Mutating an antibody Fv against a PilZ domain protein

The target is a PilZ domain-containing protein from Oligoflexales. The site lies mostly on strands, with a short stretch of loop, and mixes hydrophobic and charged side chains.

Target: MGAKEDKSPRNYFRLEYPNEVRPRIFIDKNSYPVINLCEGGVKFAIDPRKDDVEAERVHEAVIVFHNSDQTEVIGKVIRSEKDSVVLKLSEGVPLQQIMAEQRFLLNKYGTLRRPLEEK

Starting Fv: VH: EVQLQQSGTVLARPGASVKMSCEASGYTLTHSSIHWVKQRPGQGLEWIGAIKLNNGETSYIQKFKGKAKLTAVTSTTSVYMELSSLTNEDSAVYYCTLYPFLKQDPYWGQGTLVTVSA VL: EIVLTQSPVTLSVTPGDSVSLSCRASRDVDELLHWFQQTSHESPRLLIKYANQLQSGIPSRFSGSGSGTDFTLSINSVETEDFGMYFCQQTKGGTRTFGGGTKLEIK

Co-folded model of the target and the binder:
């Protein structure tokens, strides 16, 4: 994809999900609700008492969307927070899938959620 | 357990075409691709291309565009590779492979030997 | 297309020696570089996935390192079963090219 493009600091294609329509990301034998995502990144919720997503490993994962569409992604942890993990994706979500999700959210809620500020 | 069964040895003349098969059996394969690899005697591995089992979408390395054609039978785990305009350079073992996502080891077929001779 | 260059072409060692095999990519492949072993007339066996992730059932004397364009497969204390061919493979983008291989042989 456009790996050498200087990306804008804006989150034009980052989607924030309301709790009731969060996609699931499947890693190994576990799944987690997706908080937000873009072409090159995904943030998902974890239970800090049970879950440990290794920061030093490349993870293969499948994201399953509300309509049962699936996207295979590959990435590494770039940030671990108390209740969430962020993967930077070296093989990520296709733009066409991002646009389809954007249309779904607009149709269902009338607007898009603003990206959460980094803590 | 997943198994990849390939068709048998082919003897062919230069200029002919050959079609070989790879059948996957076992676990659900809807999110997987079958990849093809060439190995000439005493030489390394060459990736030829891949075909997605769910939709038949193909990709090829440039060297094999026009030489190899990958097809799949809809709603099955059988794929085929056709090699055209055979030359001595095409004499090799051809492997099909399956790389399951989610940290499973790849599966390899037993290989199909193609021998091209006048 | 991404070219992988393996060195050395041949490495002659005595069992018990420790060795390093090199793989260099013509472009940045992140960590999407894998190592295969072929010790017989059978199909290759995956040793290392994603540069450094040792696969199940592979002895711990094997390890991998690197990122980007320079990668190394290390074998600590080579055993007689380890002699054979080693191939790197990259999976970035849409193709899955292999290196030319390194032959590990008994001195």
């Amino acid at each position: 994809m456009g790996a050498k493009e200087d990306k804008s600091p804006r989150n034009y294609f980052r989607l924030e999900y309301p709790n009731e329509v969060r996609p699931r990301i499947f890693i190994d034998k576990n799944s987690y609700p997706v908080i937000n995502l873009c072409e090159g990144g995904v943030k998902f919720a974890i239970d800090p008492r049970k879950d440990d997503v290794e920061a030093e490993r490349v993870h293969e994962a499948v994201i399953v969307f509300h309509n049962s569409d699936q996207t295979e992604v590959i990435g590494k942890v770039i940030r671990s927070e108390k209740d969430s993990v962020v993967l930077k994706l070296s093989e990520g979500v296709p733009l066409q899938q991002i646009m389809a999700e954007q249309r779904f959210l607009l149709n269902k809620y009338g607007t898009l959620r603003r990206p959460l500020e980094e803590k | 357990e997943v198994q990849l069964q390939q068709s048998g040895t082919v003897l062919a003349r230069p200029g002919a075409s050959v079609k070989m098969s790879c059948e996957a059996s076992g676990y659900t394969l809807t999110h997987s691709s079958i990849h093809w690899v060439k190995q000439r005697p005493g030489q390394g591995l060459e990736w030829i291309g891949a075909i997605k089992l769910n939709n038949g979408e193909t990709s090829y390395i440039q060297k094999f565009k026009g030489k190899a054609k990958l097809t799949a039978v809809t709603s099955t785990t059988s794929v085929y590779m056709e090699l055209s305009s055979l030359t001595n350079e095409d004499s090799a073992v051809y492997y099909c492979t399956l790389y399951p996502f989610l940290k499973q080891d790849p599966y390899w077929g037993q290989g199909t030997l193609v021998t091209v001779s006048a | 297309e991404i070219v992988l260059t393996q060195s050395p072409v041949t490495l002659s060692v005595t069992p018990g020696d420790s060795v390093s095999l090199s793989c260099r990519a013509s472009r940045d492949v992140d960590e999407l570089l894998h190592w295969f072993q072929q010790t017989s007339h059978e199909s290759p066996r995956l040793l290392i996935k994603y540069a450094n992730q040792l696969q199940s059932g592979i002895p711990s004397r094997f390890s991998g390192s690197g990122s980007g364009t320079d990668f190394t497969l290390s074998i600590n204390s080579v055993e007689t079963e380890d002699f054979g061919m080693y191939f790197c493979q990259q999976t970035k983008g849409g193709t899955r090219t292999f290196g030319g291989g390194t032959k590990l042989e008994i001195k």

Every structure and binding outcome here is a computer prediction, not a measurement. H: and L: mark the antibody's heavy and light chains, unprefixed residues belong to the target, and numbering is sequential along each chain. Each mutant is made from, and compared with, the parent, meaning the best design so far.

With H:L102V/L:D30K/L:E31M, the Fv is predicted to hold the target far less firmly. In the parent, the H:L102 backbone hydrogen-bonds to E60, L:D30 grazes S90, and L:E31 lies against V58 and pairs with K76. Methionine cannot keep that salt bridge, and the added lysine may repel K76, but the mutant has no reliable pose to check this against.

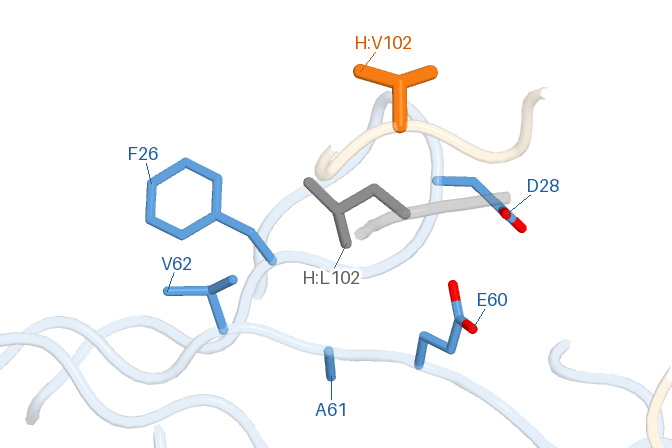
H:L102V overlaid on the parent's pose, with the old side chain gray, the new one orange, and target residues F26, D28, E60, A61 and V62 blue. The close-ups each come from a single predicted structure, whose polar contacts are dashed; only those that persist from model to model count as bonds in the text.

The H:L102I/H:K103R/L:K49Q/L:Y50D mutant is modelled as binding far less strongly than the parent. All four original residues reach E60, though H:K103 only marginally. No dependable pose emerges, but removing the L:K49 salt bridge and replacing a hydrogen-bonding tyrosine with an acid probably suits that glutamate poorly.

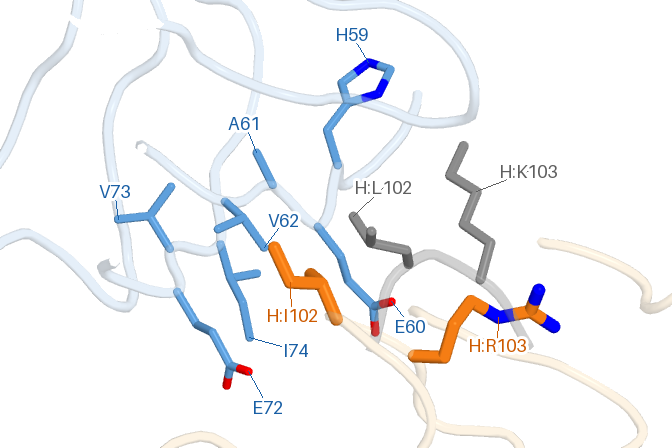
H:L102I/H:K103R overlaid on the parent's pose, near E60, A61 and V62.

Relative to the parent, H:F101G/L:D30G/L:Y50A makes a much poorer predicted binder. H:F101 covers E60, A61, V62, E72 and I74, while L:Y50 covers V58, E60 and I74. Stripping both rings presumably removes much of the buried surface, and the mutant cannot be placed with confidence.

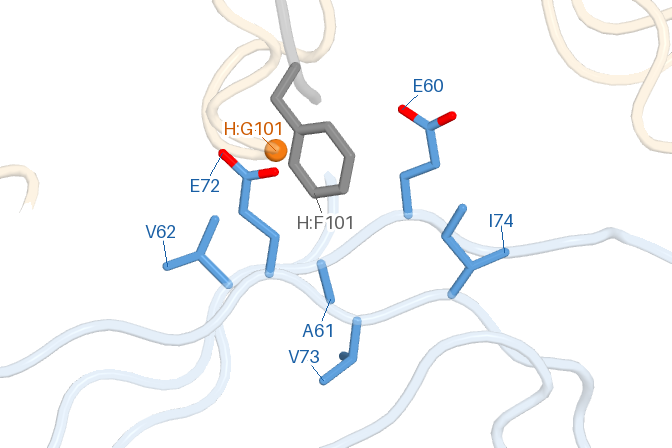
H:F101G beside E60, A61, V62, E72 and I74.

Note that H:F101Y/H:L102K/L:D30Y/L:Q53E is expected to weaken the complex greatly. It adds a hydroxyl to the ring lying over V62 and I74, puts a charge next door, and alters residues by S90 and R57. Without a trustworthy pose, the cause stays open.

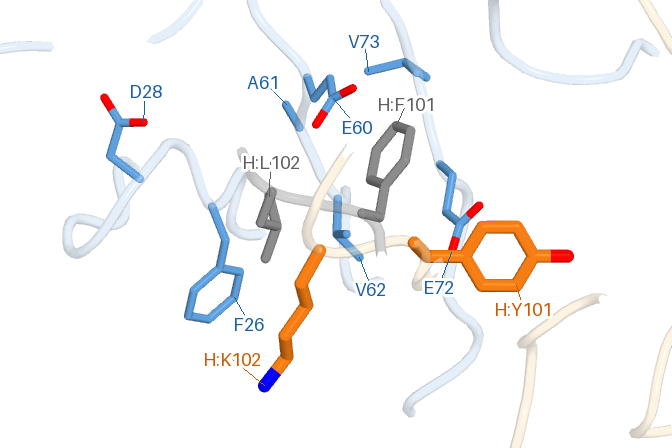
H:F101Y/H:L102K overlaid on the parent's pose, near F26, E60, V62 and E72.

H:H31W/L:T91L is expected to improve binding greatly, and becomes the parent. The histidine rests only on Q70, whereas tryptophan spans F26, V62 and Q70 and hydrogen-bonds to Q70. An indole plausibly suits such a spot, offering a broad nonpolar face and an NH donor. L:L91 only brushes I74 and E91, although the two mutations are not tested separately. Elsewhere, L:D30 gains a hydrogen bond to S90, and H:L102 settles against E60.

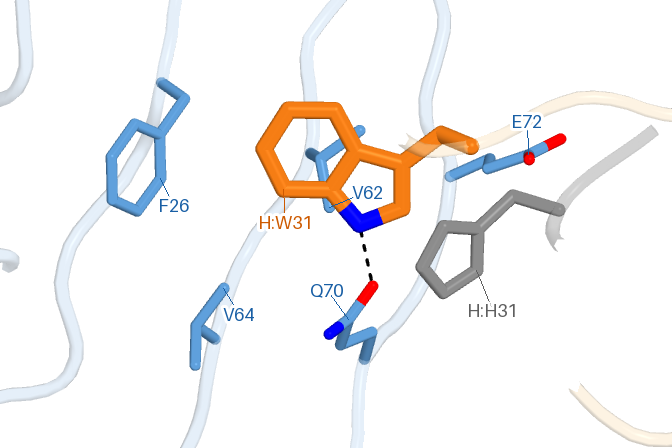
H:H31W with F26, V62 and Q70.

With H:F101R/L:Y50V/L:L91Y, the modelled grip on the target is far looser. The two rings covering I74 give way to a charged side chain and a short one, while the nearby leucine grows into tyrosine. Lost hydrophobic packing is a likely cause, though there is no convincing pose to inspect.

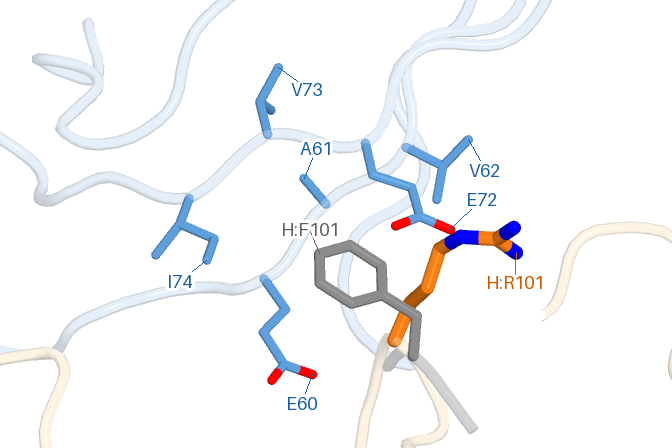
H:F101R overlaid on the parent's pose, near E60, V62, E72 and I74.

It seems from the prediction that L:L32K/L:G93N binds less strongly than the parent. The leucine lies against S90 and E91, while lysine keeps only E91 and forms no salt bridge with it. Asparagine loses the backbone hydrogen bond from L:G93 to E91, perhaps because its bulk shifts the loop. On the heavy chain, H:W31 loses F26 and H:L102 loses E60.

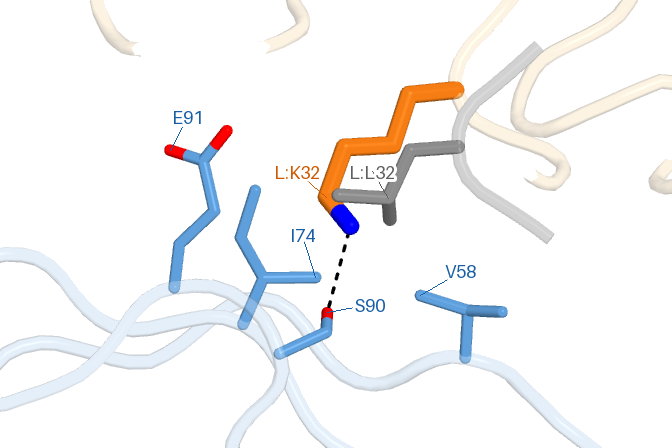
L:L32K with V58, I74, S90 and E91.

Compared with the parent, H:K103R/L:L32I/L:K92N/L:G94R gives a much poorer computed binder. H:K103 has a salt bridge to D28 and a backbone hydrogen bond to E60, and arginine keeps neither despite having the same charge. L:I32 meets V58 instead of S90 and E91, and the other two new residues only skim S90. H:K52 gains a salt bridge to E91, which apparently cannot offset these changes and H:W31 losing both F26 and its bond to Q70.

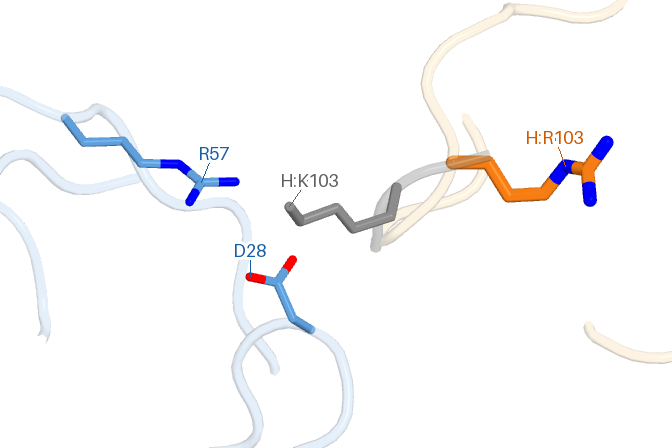
H:K103R with D28 and R57.

Note that H:S32A/H:P106E/L:L33V/L:Q53E is expected to strengthen the complex, so all four mutations carry forward. Only L:Q53E sits steadily at the interface, and like the glutamine, the glutamate rests on R57 and hydrogen-bonds to the V58 backbone. A negative charge beside that arginine may help, as might indirect effects on loop shape, but the unchanged contacts do not explain the gain.

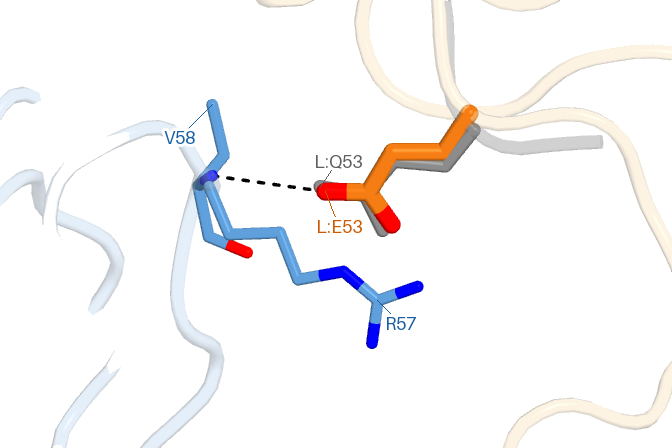
L:Q53E with R57 and V58.

H:P100L/L:Q55H/L:T95I is expected to improve binding, and becomes the parent. None of these positions has a lasting target contact before or after. H:Q104 now leans on E60, while L:K49 loses its salt bridge there. Replacing proline could let CDR-H3 settle differently, but that is a guess.

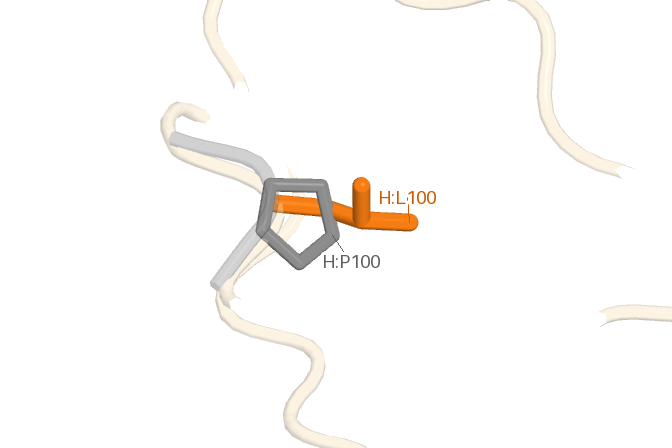
H:P100L, with no target residue close enough to draw.

With H:F101Y/L:D30N/L:E31Q/L:G94S, the Fv is predicted to hold on far less firmly. It docks differently, with H:Y101 on H66 and N67, L:N30 on V62, L:Q31 by F26, K29 and N30, and L:S94 out of contact. The extra hydroxyl may fit the original patch badly, and neutralizing L:E31 removes the K76 salt bridge, so either could unseat the parent's pose.

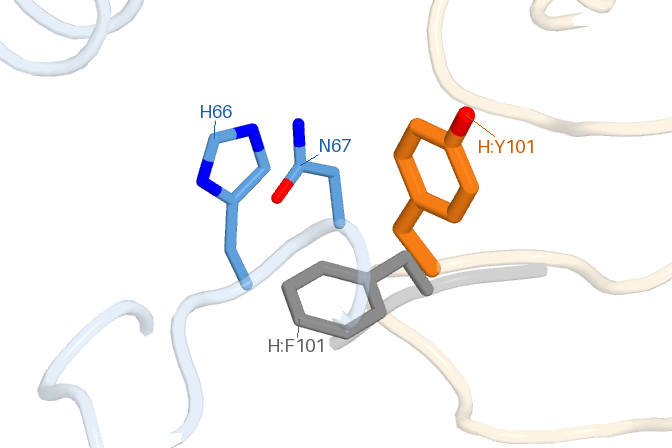
H:F101Y with H66 and N67, the parent overlaid on the mutant's pose.

H:F101L/L:L91F appears in the model to bind less strongly than the parent. Leucine keeps E60 and E72 but no longer reaches A61, V62 or I74, the nonpolar part of the phenylalanine's footprint, and its neighbor H:L102 lets go of E60 and V62. L:F91 merely grazes I74. New hydrogen bonds from H:Q104 to R57 and V58 seem insufficient to repay the lost packing.

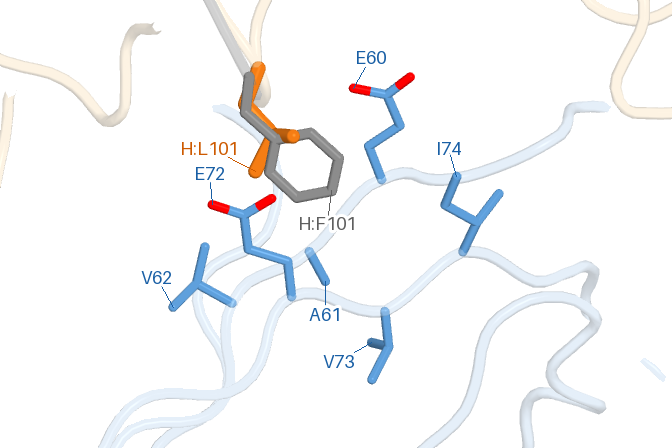
H:F101L with E60, A61, V62, E72 and I74.

Relative to the parent, H:W31Y/H:Y99F/L:D30G makes a far poorer predicted binder. H:Y31 retains V62 and Q70 but falls short of F26. H:F99 lacks the hydroxyl and loses the hydrogen bond to E60, and L:G30 gives up S90. Both aromatic swaps look conservative, yet losses at three separate places probably add up.

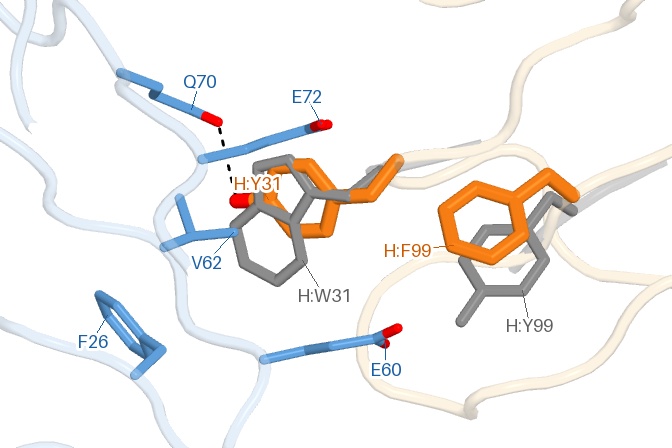
H:W31Y/H:Y99F with F26, E60, V62, Q70 and E72.

Note that H:K52H/H:F101N/L:D30L/L:Y50W is expected to weaken the complex sharply. In the parent, these positions supply a salt bridge to E72, the central ring, and hydrogen bonds to S90 and E60. The replacements probably disrupt several of those at once, and no reliable pose is found.

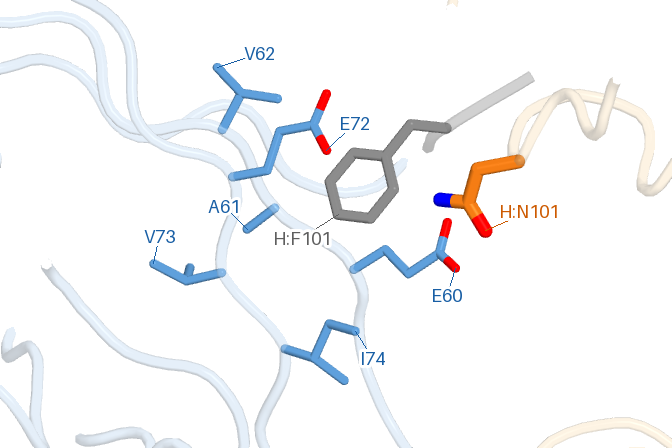
H:F101N overlaid on the parent's pose, near E60, V62, E72 and I74.

H:W31L/H:L102R/L:E31D/L:G93A is expected to weaken binding. H:L31 touches only V62, giving up F26 and Q70. The other changes look milder: H:R102 keeps most of the leucine's contacts and adds a hydrogen bond to the D28 backbone, L:D31 still pairs with K76, and L:A93 still bonds to E91. The missing indole is the likeliest cause, though L:D30 also loses its bond to S90.

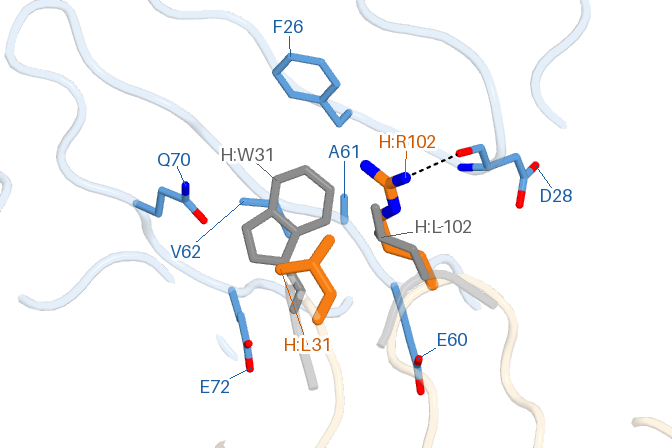
H:W31L/H:L102R with F26, D28, E60, V62 and Q70.

With H:L102I/L:G94E, the Fv is predicted to hold the target about as firmly, and the parent stays. Isoleucine keeps F26, A61, V62 and the backbone hydrogen bond to E60, trading its packing against E60 for I27 and D28. L:G94 only skims E91, and the glutamate makes no steady contact. H:Q104 gains hydrogen bonds while H:W31 and L:D30 each lose an interaction, so the changes may cancel.

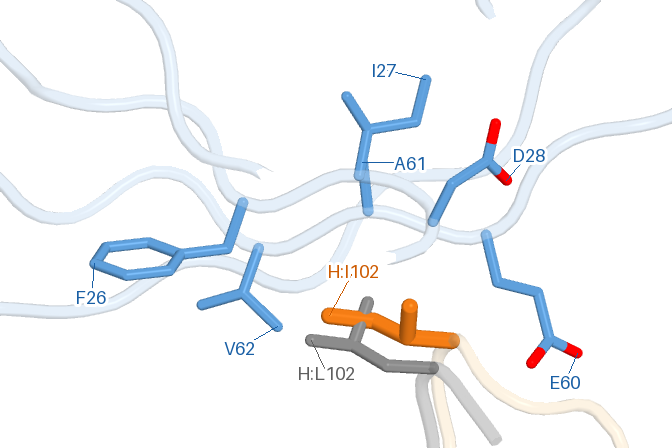
H:L102I with F26, I27, D28, E60, A61 and V62.

The H:Y99R/L:Y50H/L:E53F mutant is modelled as binding far less strongly than the parent. Arginine replaces the tyrosine's hydrogen bond and packing at E60 with a salt bridge, and L:H50 preserves the contacts of L:Y50. However, L:F53 can only rest on R57, where the parent's glutamate now forms a salt bridge, and H:L102 loses its hold on E60. The new ion pair apparently does not cover those costs.

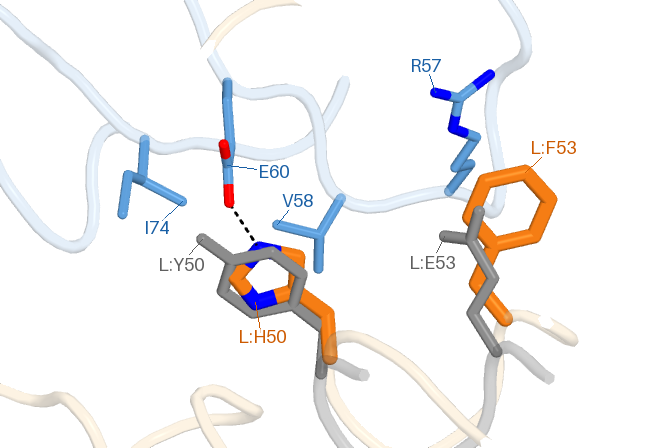
L:Y50H/L:E53F with R57, V58, E60 and I74.

The best design overall carries H:H31W/H:S32A/H:P100L/H:P106E and L:L33V/L:Q53E/L:Q55H/L:T91L/L:T95I. It is predicted to bind far better than the starting Fv, with a confidently modelled interface.

Final Fv: VH: EVQLQQSGTVLARPGASVKMSCEASGYTLTWASIHWVKQRPGQGLEWIGAIKLNNGETSYIQKFKGKAKLTAVTSTTSVYMELSSLTNEDSAVYYCTLYLFLKQDEYWGQGTLVTVSA VL: EIVLTQSPVTLSVTPGDSVSLSCRASRDVDELVHWFQQTSHESPRLLIKYANELHSGIPSRFSGSGSGTDFTLSINSVETEDFGMYFCQQLKGGIRTFGGGTKLEIK

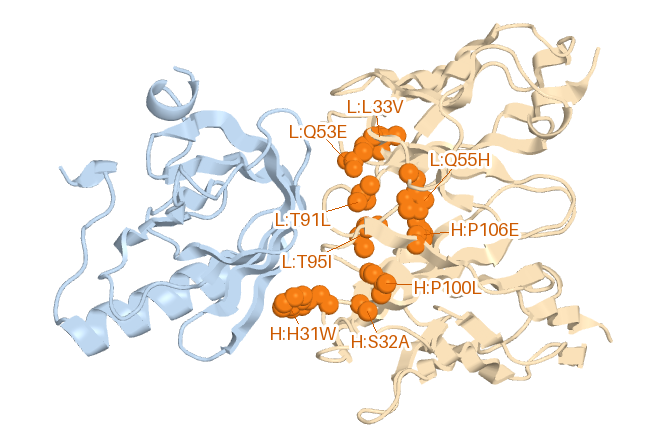
The final complex, with the target pale blue, the Fv pale orange, and side chains that differ from the start as orange spheres.

The predictions favor aromatic cover over the target's nonpolar strand surface: H:W31 across F26, V62 and Q70, H:F101 over A61, V62 and I74, and L:Y50 over V58 and I74. E60 is best served by hydrogen bonds from H:Y99, L:Y50 and the backbone of H:L102, where isoleucine also appears acceptable. Around this core, they favor complementary charges, with H:K52 facing E72, L:E31 facing K76 and L:E53 facing R57, while L:D30, L:L32 and the small L:G93 hold the S90 and E91 edge.

They disfavor shrinking those rings, making H:F101 polar, or removing the acids opposite K76 and R57, and an added salt bridge does not reliably compensate. Every mutant changes several residues, so these preferences are inferred from combinations, and some predicted gains come with mutations that have no steady target contact.